The target is a protein annotated as containing a putative pyridoxamine 5'-phosphate oxidase domain. The site under study is a patch of helix, strand and loop that mixes charged and nonpolar side chains.

Target sequence: MDERQGSGPEHRAGPTERAHRTRPAEQDHRTRLTEQECREVLARTPAARLAVTRRGLPRIELVGLVHFDGEPVALLPEDSPVARALSEVISPRRLVALQTDDLTDSRREVHSVTAVARPRWIVGFDDVRECRRIAEARGLDVRSDTWFLAMTHPVLAGRRVSLRSVGQVPQDHARR

The binder is an antibody Fv, and its starting sequences are: VH: QVQLQESGAEVMKPGASVKISCKATGYTFTSAYIEWMKQRPGGGLEYIGEIDPEDGNTYYNEKFKGKATFTADTSSNTAYMQLSSLTSEDSAVYYCARWGIGLKYWGQGTTLTVSS VL: DIELTQSPATLSVTPGDSVSLSCRASQSIENTLHWYQQKSHEPPRLLIKYASTLQSGIPSRFSGSGSGTDFTLSINSVETEDFGMYFCGQTASDVLTFGGGTKLEIK

The predicted pose of the binder on its target:
């Protein structure tokens, strides 16, 4: 589809356009990742932070990340405090949050994706073996005490975060 | 090699307090919870509660609130359980275990005998 | 608290027999049920985790099955070192609970 040229300077827009703060809405649109973009970030990033709440206390752990059967899958050591929290299956509707960040090829922005999902331990022999193979093929260190946690039916949200003030190096300074 | 070494057997009088230690080696002490269990002669295991050595947060089974108090010393990689106001009902073997799915690593047990 | 009920309380068998031990939970714990062996004056030894996953170093004659509320530990061809106490335990809730145990003894 061709982009429209000439939807340029809006006339002193009707009250509706000013009331909706068109610029903030456009900025939100440009900074948001689509669902497909979110899935792509999750698929290519090797690590994430997994957040759970236990007894009203939040816990965050850095975890390895792979994909299996169309869902994000976290790698956890069996002894982690997060694994302790996640062993509680009495509330099967418990939600957890997983967030990963990917520095773009331009190094000018980070694509940040959050997945909120119901967690499920992968315990079937064939599924575990395949998850292990996928993780090893991606270069992750998979140990005998590693368990795989699927993020089922994830709700995805993603944003572009600018790094312009941090990631830029003046050209003339770098050549000297 | 993960190991949990508990303190030795104790013989105590009613009304006293005792502190049982659980020294951890072979892993990063602050990386996992320490779980505490009680086992009376001829009986099953009872869960007392746990401590997170990283921040000192504790959880107690309601049955043991006021009876048991957990602490952890990260400089010596040792967890402690204090039992207060001892009665004959406190006579048991006490285990510490490191959290892991399935609870693989257990201390050797500390036998407590409370008698007049 | 989730109550775990083990049956039978005692099994008397001859080495070479195959046996099954039962553990029933008072509510669904999905597959968050573990099996332990305990010999006199020793801590529990983990045999099976998550209902059916054999712990490393445990002989393949041990197996576990079940989900929800009903769980079974099976020992195919009991050996003399298998006699002792067997417990189930659950980690599905904040309060860990254990079954009362099944004593496996020589007939």

Binder residues carry the prefix H: or L: for the heavy or light chain, and target residues have no prefix. Numbering runs sequentially along each chain and follows no antibody scheme. All structures and binding effects here are computed, and none is measured. Each candidate is made from, and compared with, the best design so far, called the parent.

## Candidate 1: H:Y33A

The first candidate carries H:Y33A, and predicted binding drops sharply. In the parent, H:Tyr33 of CDR-H1 hydrogen-bonds to Arg59 and rests against Pro81 and Arg84. Alanine has neither the hydroxyl nor the broad ring, and the variant yields no reliable pose. The likely cause is the loss of a side chain that serves polar and nonpolar partners at once.

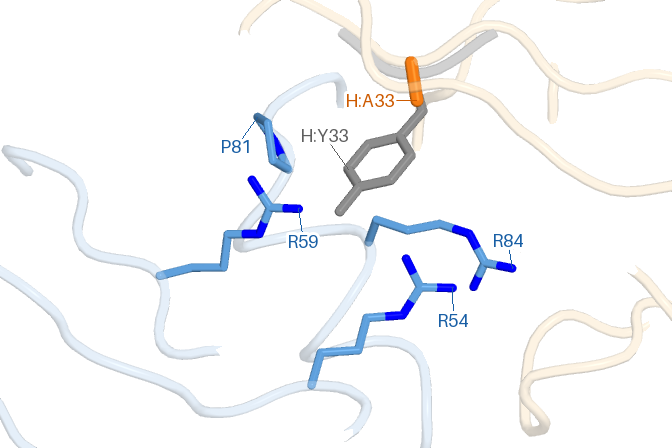
H:Y33A laid onto the parent's pose near Arg54, Arg59, Pro81 and Arg84, with the old side chain gray, the new one orange and target residues blue. In every panel, a dashed line is a polar contact in that particular model; the discussion ignores those that don't recur across predictions.

## Candidate 2: L:Y50D

Next is the L:Y50D variant, whose modelled binding is much weaker than the parent's. L:Tyr50 in CDR-L2 lies against Trp121, Val123 and Trp147 and hydrogen-bonds to Trp121. The aspartate variant cannot be placed with confidence. A short, charged side chain probably suits this greasy patch poorly, since it covers little surface and is costly to strip of water.

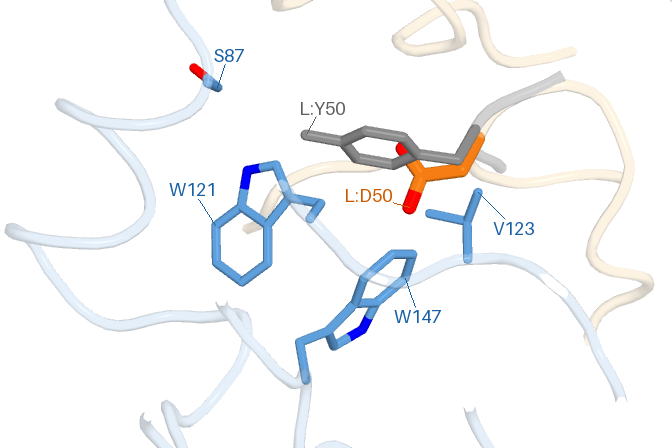
L:Y50D overlaid on the parent's pose, with Ser87, Trp121, Val123 and Trp147.

## Candidate 3: H:Y59R

Introducing H:Y59R leaves predicted binding about the same. H:Tyr59 in CDR-H2 leans on Arg55, and the new arginine keeps that contact while bringing like charges close together. Elsewhere, an unfavorable approach between L:Asp94 and Glu88 disappears. These effects may offset each other, or the position may simply tolerate any long side chain. The mutation is not kept.

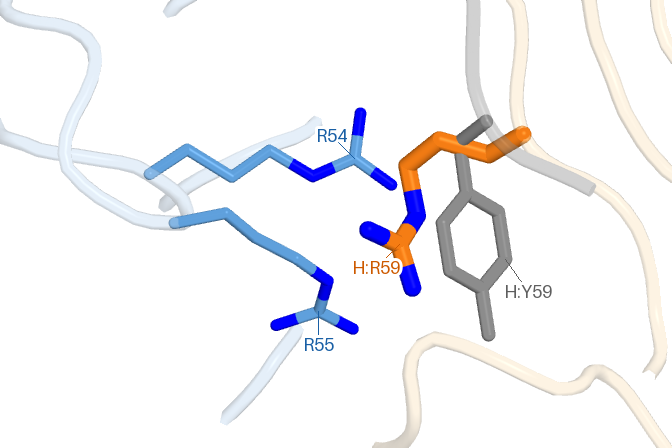
H:Y59R beside Arg54 and Arg55.

## Candidate 4: H:G100D

With H:G100D in place, computed binding is far weaker than for the parent. H:Gly100 in CDR-H3 only grazes Glu78 and Asp79, and no dependable pose emerges for the variant. Aspartate would add a negative charge beside these acids, and it also restricts a backbone that glycine leaves flexible. Either effect could account for the loss.

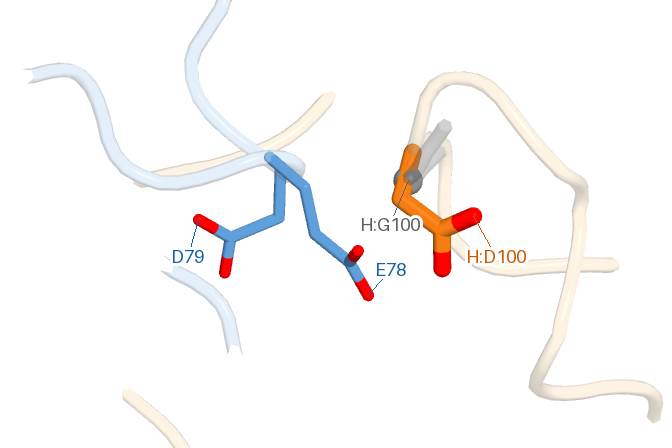
H:G100D superimposed on the parent's pose next to Glu78 and Asp79.

## Candidate 5: H:S31G

The model rates H:S31G as probably a neutral change. H:Ser31 in CDR-H1 just brushes Asp79, Ser80 and Pro81, and glycine does the same. The serine side chain appears to contribute little at this edge of the interface. The parent stays unchanged.

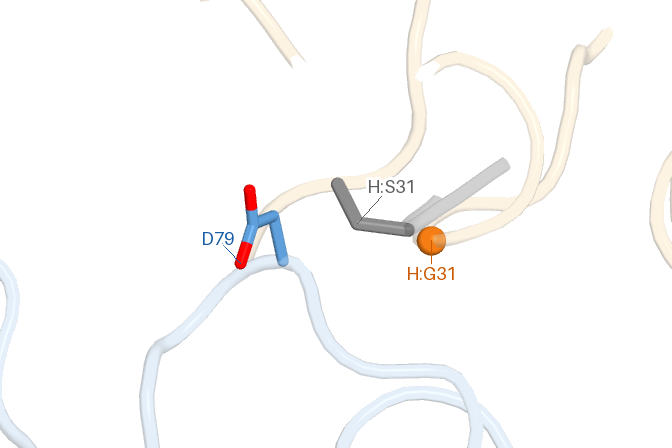
H:S31G near Asp79.

## Candidate 6: H:R98I

This candidate tries H:R98I, and binding falls steeply in the prediction. H:Arg98 in CDR-H3 lies along Asp79 and forms a salt bridge with it. Isoleucine is shorter and offers nothing to a carboxylate, and the variant's placement is uncertain. The result suggests that Asp79 needs a positive partner.

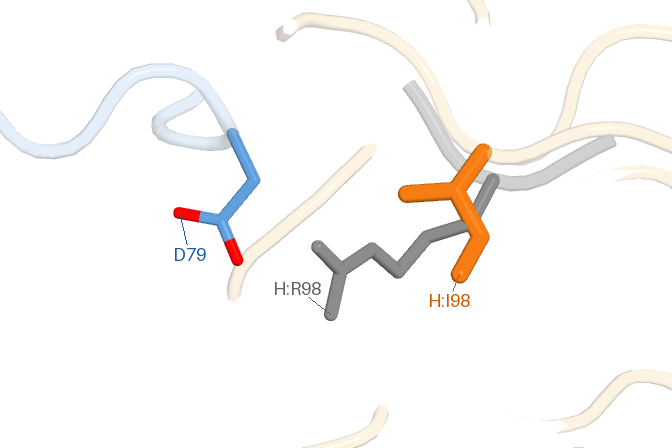
H:R98I laid onto the parent's pose at Asp79.

## Candidate 7: L:A92L

The variant assessed here is L:A92L, and its predicted binding is far below the parent's. L:Ala92 in CDR-L3 makes a backbone-to-backbone hydrogen bond with Val89. Leucine has the same backbone groups, yet the model finds no convincing pose for it. Such a bond requires the main chains to approach closely, so the larger side chain plausibly gets in the way.

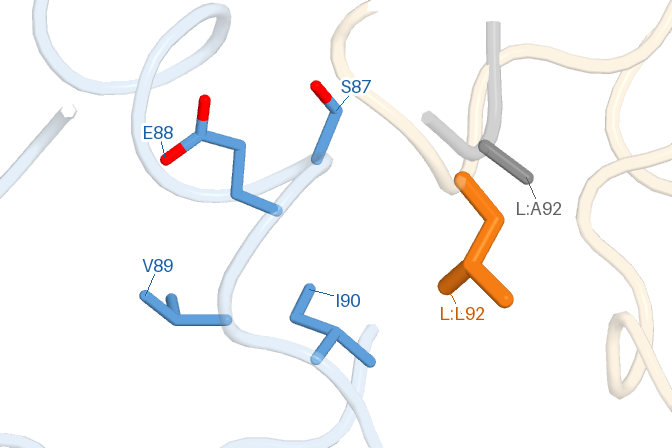
L:A92L alongside Ser87, Glu88, Val89 and Ile90.

## Candidate 8: H:Y33V

Introducing H:Y33V lowers predicted binding. Valine supplies some nonpolar bulk, but it cannot reproduce the tyrosine's hydrogen bond to Arg59 or its flat face against Pro81 and Arg84. The pose is again unreliable. The penalty is milder than with alanine, which hints that bulk helps here, although neither small residue replaces the ring and its hydroxyl.

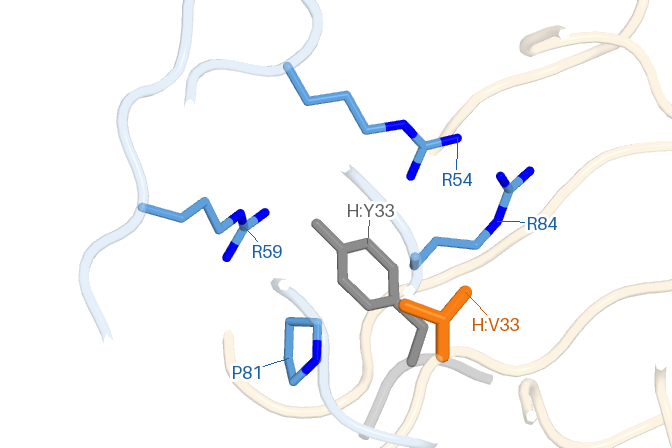
H:Y33V among Arg54, Arg59, Pro81 and Arg84.

## Candidate 9: L:T32S

With L:T32S in place, modelled binding is stronger than for the parent. This CDR-L1 position makes only glancing contact with Ser87 and Val89, both before and after, so the contacts do not explain the gain. Serine keeps the hydroxyl and sheds a methyl group, which might ease the fit against the target. This candidate becomes the parent.

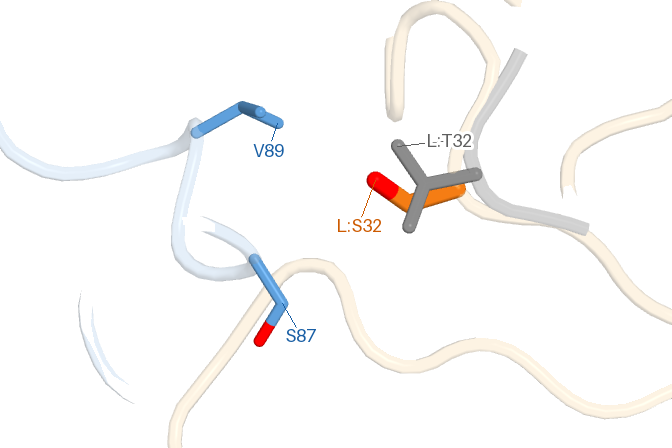
L:T32S next to Ser87 and Val89.

## Candidate 10: L:T53V

By prediction, L:T53V probably makes a better binder. L:Thr53 in CDR-L2 scarcely reaches Trp147, whereas the valine settles against Val123. The swap replaces a hydroxyl with a methyl at nearly constant size, which likely extends the nonpolar surface that L:Tyr50 presents to this patch. The new parent carries L:T32S+L:T53V.

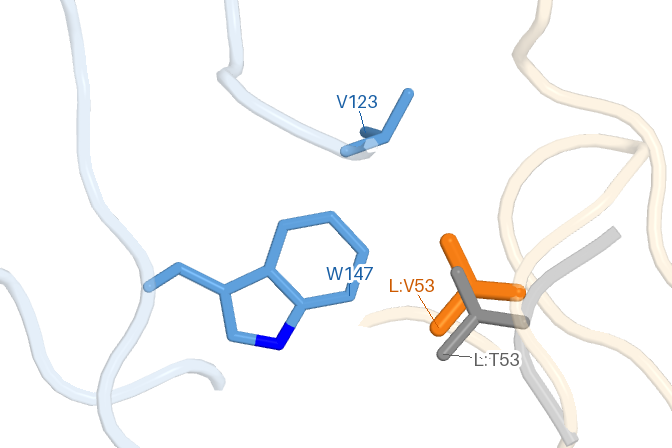
L:T53V with Val123 and Trp147.

## Candidate 11: H:E50L+H:G100E

Here H:E50L+H:G100E are tried together, and computed binding drops a long way. H:Glu50 in CDR-H2 forms salt bridges with Arg54, Arg55 and Arg84, which leucine cannot do. Glutamate in place of H:Gly100 again brings an acid toward Glu78 and Asp79. Both changes look electrostatically unfavorable, but they come as a pair and give no trustworthy pose, so the loss cannot be assigned to either.

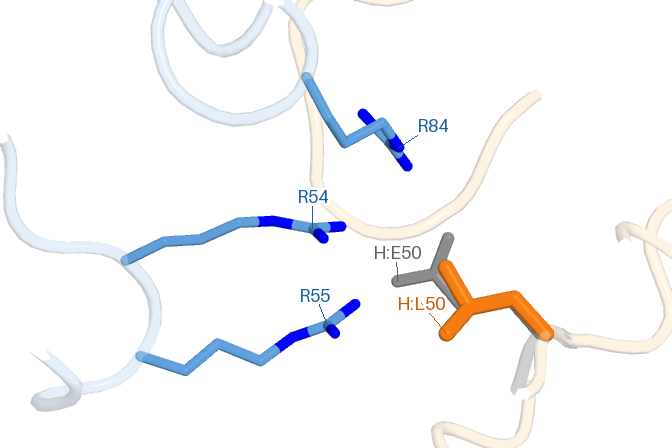
H:E50L overlaid on the parent's pose, facing Arg54, Arg55 and Arg84.

## Candidate 12: H:I101L

For the H:I101L variant, predicted binding is much weaker than the parent's. H:Ile101 in CDR-H3 fits against Glu78, Trp121 and Trp147, and its backbone hydrogen-bonds to that of Glu78. Leucine is equally large and similarly hydrophobic, yet it leaves the pose unresolved. It branches one carbon farther from the backbone, so the likely issue is shape, either in the fit against the tryptophans or in the conformation of the loop.

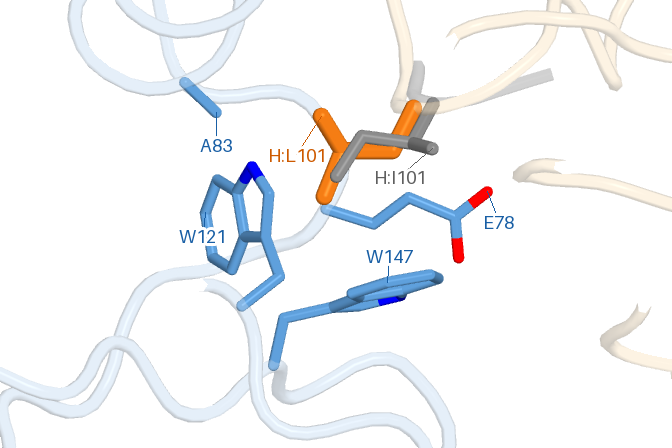
H:I101L with Glu78, Ala83, Trp121 and Trp147.

## Candidate 13: L:D94N

Introducing L:D94N leaves modelled binding essentially intact. L:Asp94 in CDR-L3 has a salt bridge to Arg55 in the parent, while asparagine only skims Arg55, Arg84 and Glu88. The bridge seems to be worth little overall, perhaps because the aspartate also sits near the negative Glu88. The mutation is not carried forward.

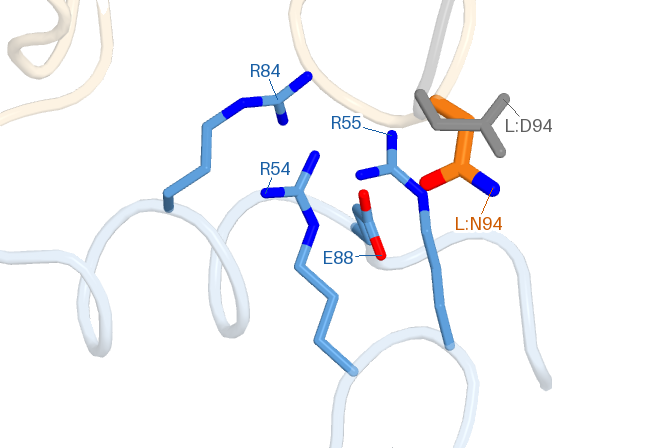
L:D94N amid Arg54, Arg55, Arg84 and Glu88.

## Candidate 14: H:E50N

With H:E50N in place, predicted binding is weaker than for the parent. The salt bridges to Arg54, Arg55 and Arg84 give way to faint contact with Arg54 and Arg84. The parent's hydrogen bonds from H:Tyr33 to Arg54 and from L:Ser32 to the Ser87 backbone also go. H:Tyr47 gains a hydrogen bond to Arg84 and L:Asp94 comes to rest on Arg55, but these evidently do not compensate. The arginine cluster appears to need the charge and reach of glutamate, which a shorter, neutral amide lacks.

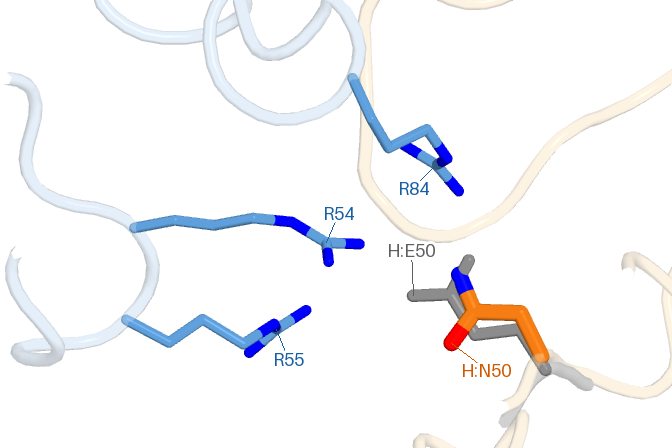
H:E50N facing Arg54, Arg55 and Arg84.

## Candidate 15: L:N31T+L:L96P

The model marks L:N31T+L:L96P as probably a better binder. Light-chain position 31, in CDR-L1, has no steady target contact with either residue, and position 96, in CDR-L3, only grazes Arg84 as leucine or proline.

The contact changes occur in the heavy chain. H:Lys104 gains a salt bridge to Glu78, H:Tyr47 gains a hydrogen bond to Arg55, and H:Tyr33 trades its hydrogen bond to Arg54 for close packing. H:Ala32 loses its contact with Asp79, and H:Glu50 its bridge to Arg84. The benefit therefore looks indirect, perhaps through loop shape or the way the chains sit together, and neither mutation can be credited alone. Both pass into the new parent.

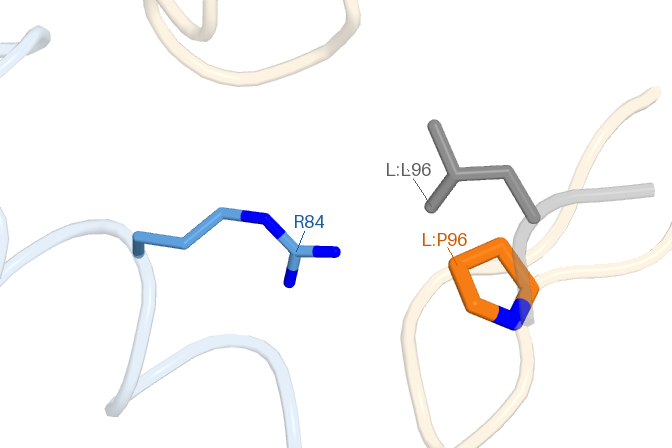
L:L96P near Arg84.

## Candidate 16: H:W99Y

This candidate introduces H:W99Y, and binding declines sharply, according to the model. H:Trp99 in CDR-H3 spreads across Asp79, Ala83, Arg84 and Ser87 and hydrogen-bonds to the Glu78 backbone. The tyrosine variant has no well-defined pose. Being aromatic is apparently insufficient, as tyrosine has a smaller ring and holds its hydrogen-bond donor in a different place.

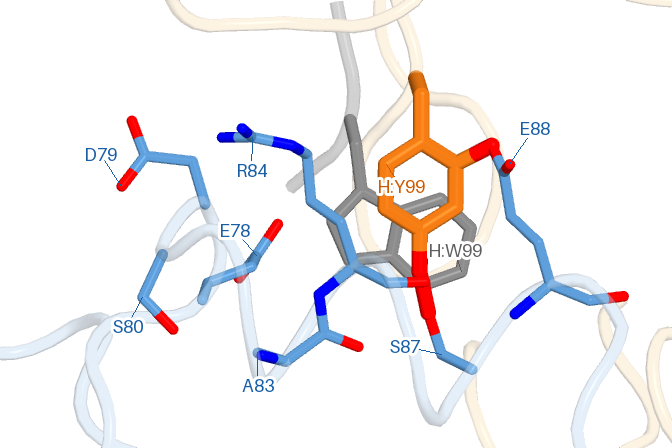
H:W99Y laid onto the parent's pose, with Glu78, Asp79, Ser80, Ala83, Arg84, Ser87 and Glu88.

## Candidate 17: H:W99H+L:A92M

The variant under assessment is H:W99H+L:A92M, and its computed binding is far weaker than the parent's. The binder shifts on the target. H:His99 hydrogen-bonds to Arg54 and keeps only Ser87 of the tryptophan's partners. L:Ala92 pairs with the backbones of Val89 and Ile90 in the parent, whereas L:Met92 moves along to Ser91 and Pro92. H:Tyr33 also leaves Pro81, H:Glu35 loses its salt bridge to Arg84, and H:Arg98 no longer lies against Asp79.

A smaller ring at H:99 and a larger side chain at L:92 each echo an earlier predicted loss, but their shares in this one cannot be separated. The parent is retained.

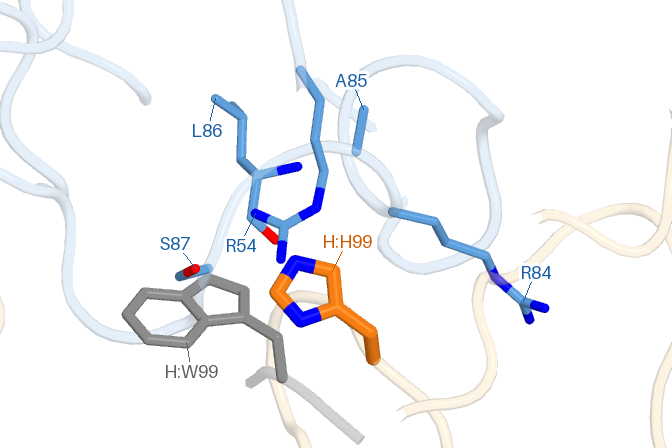
H:W99H with the parent laid onto the variant's pose, showing Arg54, Arg84, Ala85, Leu86 and Ser87.

## The resulting design

The best design overall is candidate 15, which differs from the start by L:N31T+L:T32S+L:T53V+L:L96P. Its predicted binding is far stronger than the starting design's, and its interface is modelled with confidence.

Final sequences: VH: QVQLQESGAEVMKPGASVKISCKATGYTFTSAYIEWMKQRPGGGLEYIGEIDPEDGNTYYNEKFKGKATFTADTSSNTAYMQLSSLTSEDSAVYYCARWGIGLKYWGQGTTLTVSS VL: DIELTQSPATLSVTPGDSVSLSCRASQSIETSLHWYQQKSHEPPRLLIKYASVLQSGIPSRFSGSGSGTDFTLSINSVETEDFGMYFCGQTASDVPTFGGGTKLEIK

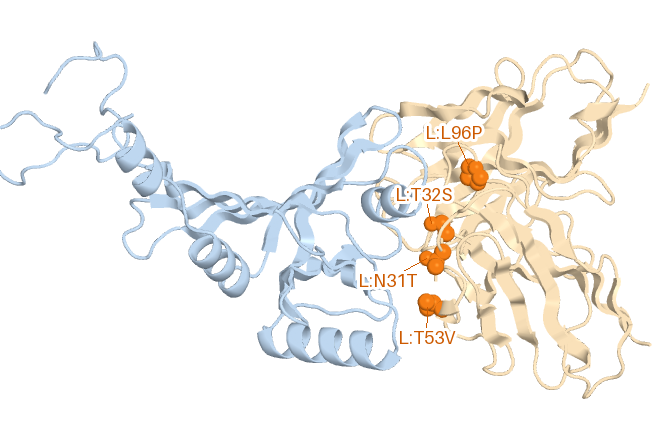
The whole final complex, with the target pale blue, the binder pale orange and the side chains that differ from the start as orange spheres.

## What the target wants

The predictions favor matching each charged region with its opposite. The basic face takes acids, with H:Glu50 at Arg54 and Arg55, and H:Glu35 and H:Asp52 at Arg84 and Arg59, although the latter pair is untested by mutation. The acidic Glu78 and Asp79 take positive partners, with H:Arg98 at Asp79 and both H:Lys104 and L:Lys49 at Glu78.

They also favor specific shapes at the core: tryptophan at H:99 against the helix bearing Ala83, Arg84 and Ser87, tyrosine at H:33 between Arg59, Pro81 and Arg84, and isoleucine at H:101 against Glu78 and Trp147. The patch of Trp121, Val123 and Trp147 prefers aromatic and nonpolar cover from L:Tyr50 and L:Val53. Small residues suit the stretch from Ser87 to Ile90, where L:Ser32 and the main chain of L:Ala92 hydrogen-bond to the target backbone in the final model.

The changes to avoid, on these predictions, are an acid at H:100 or L:50, loss of charge at H:50 or H:98, added bulk at L:92 and smaller side chains at H:33 or H:99. Even the conservative swap to leucine at H:101 is costly. H:31, H:59 and L:94 each tolerate the substitution tried, while the predicted gains all come from light-chain positions that start with little or no target contact.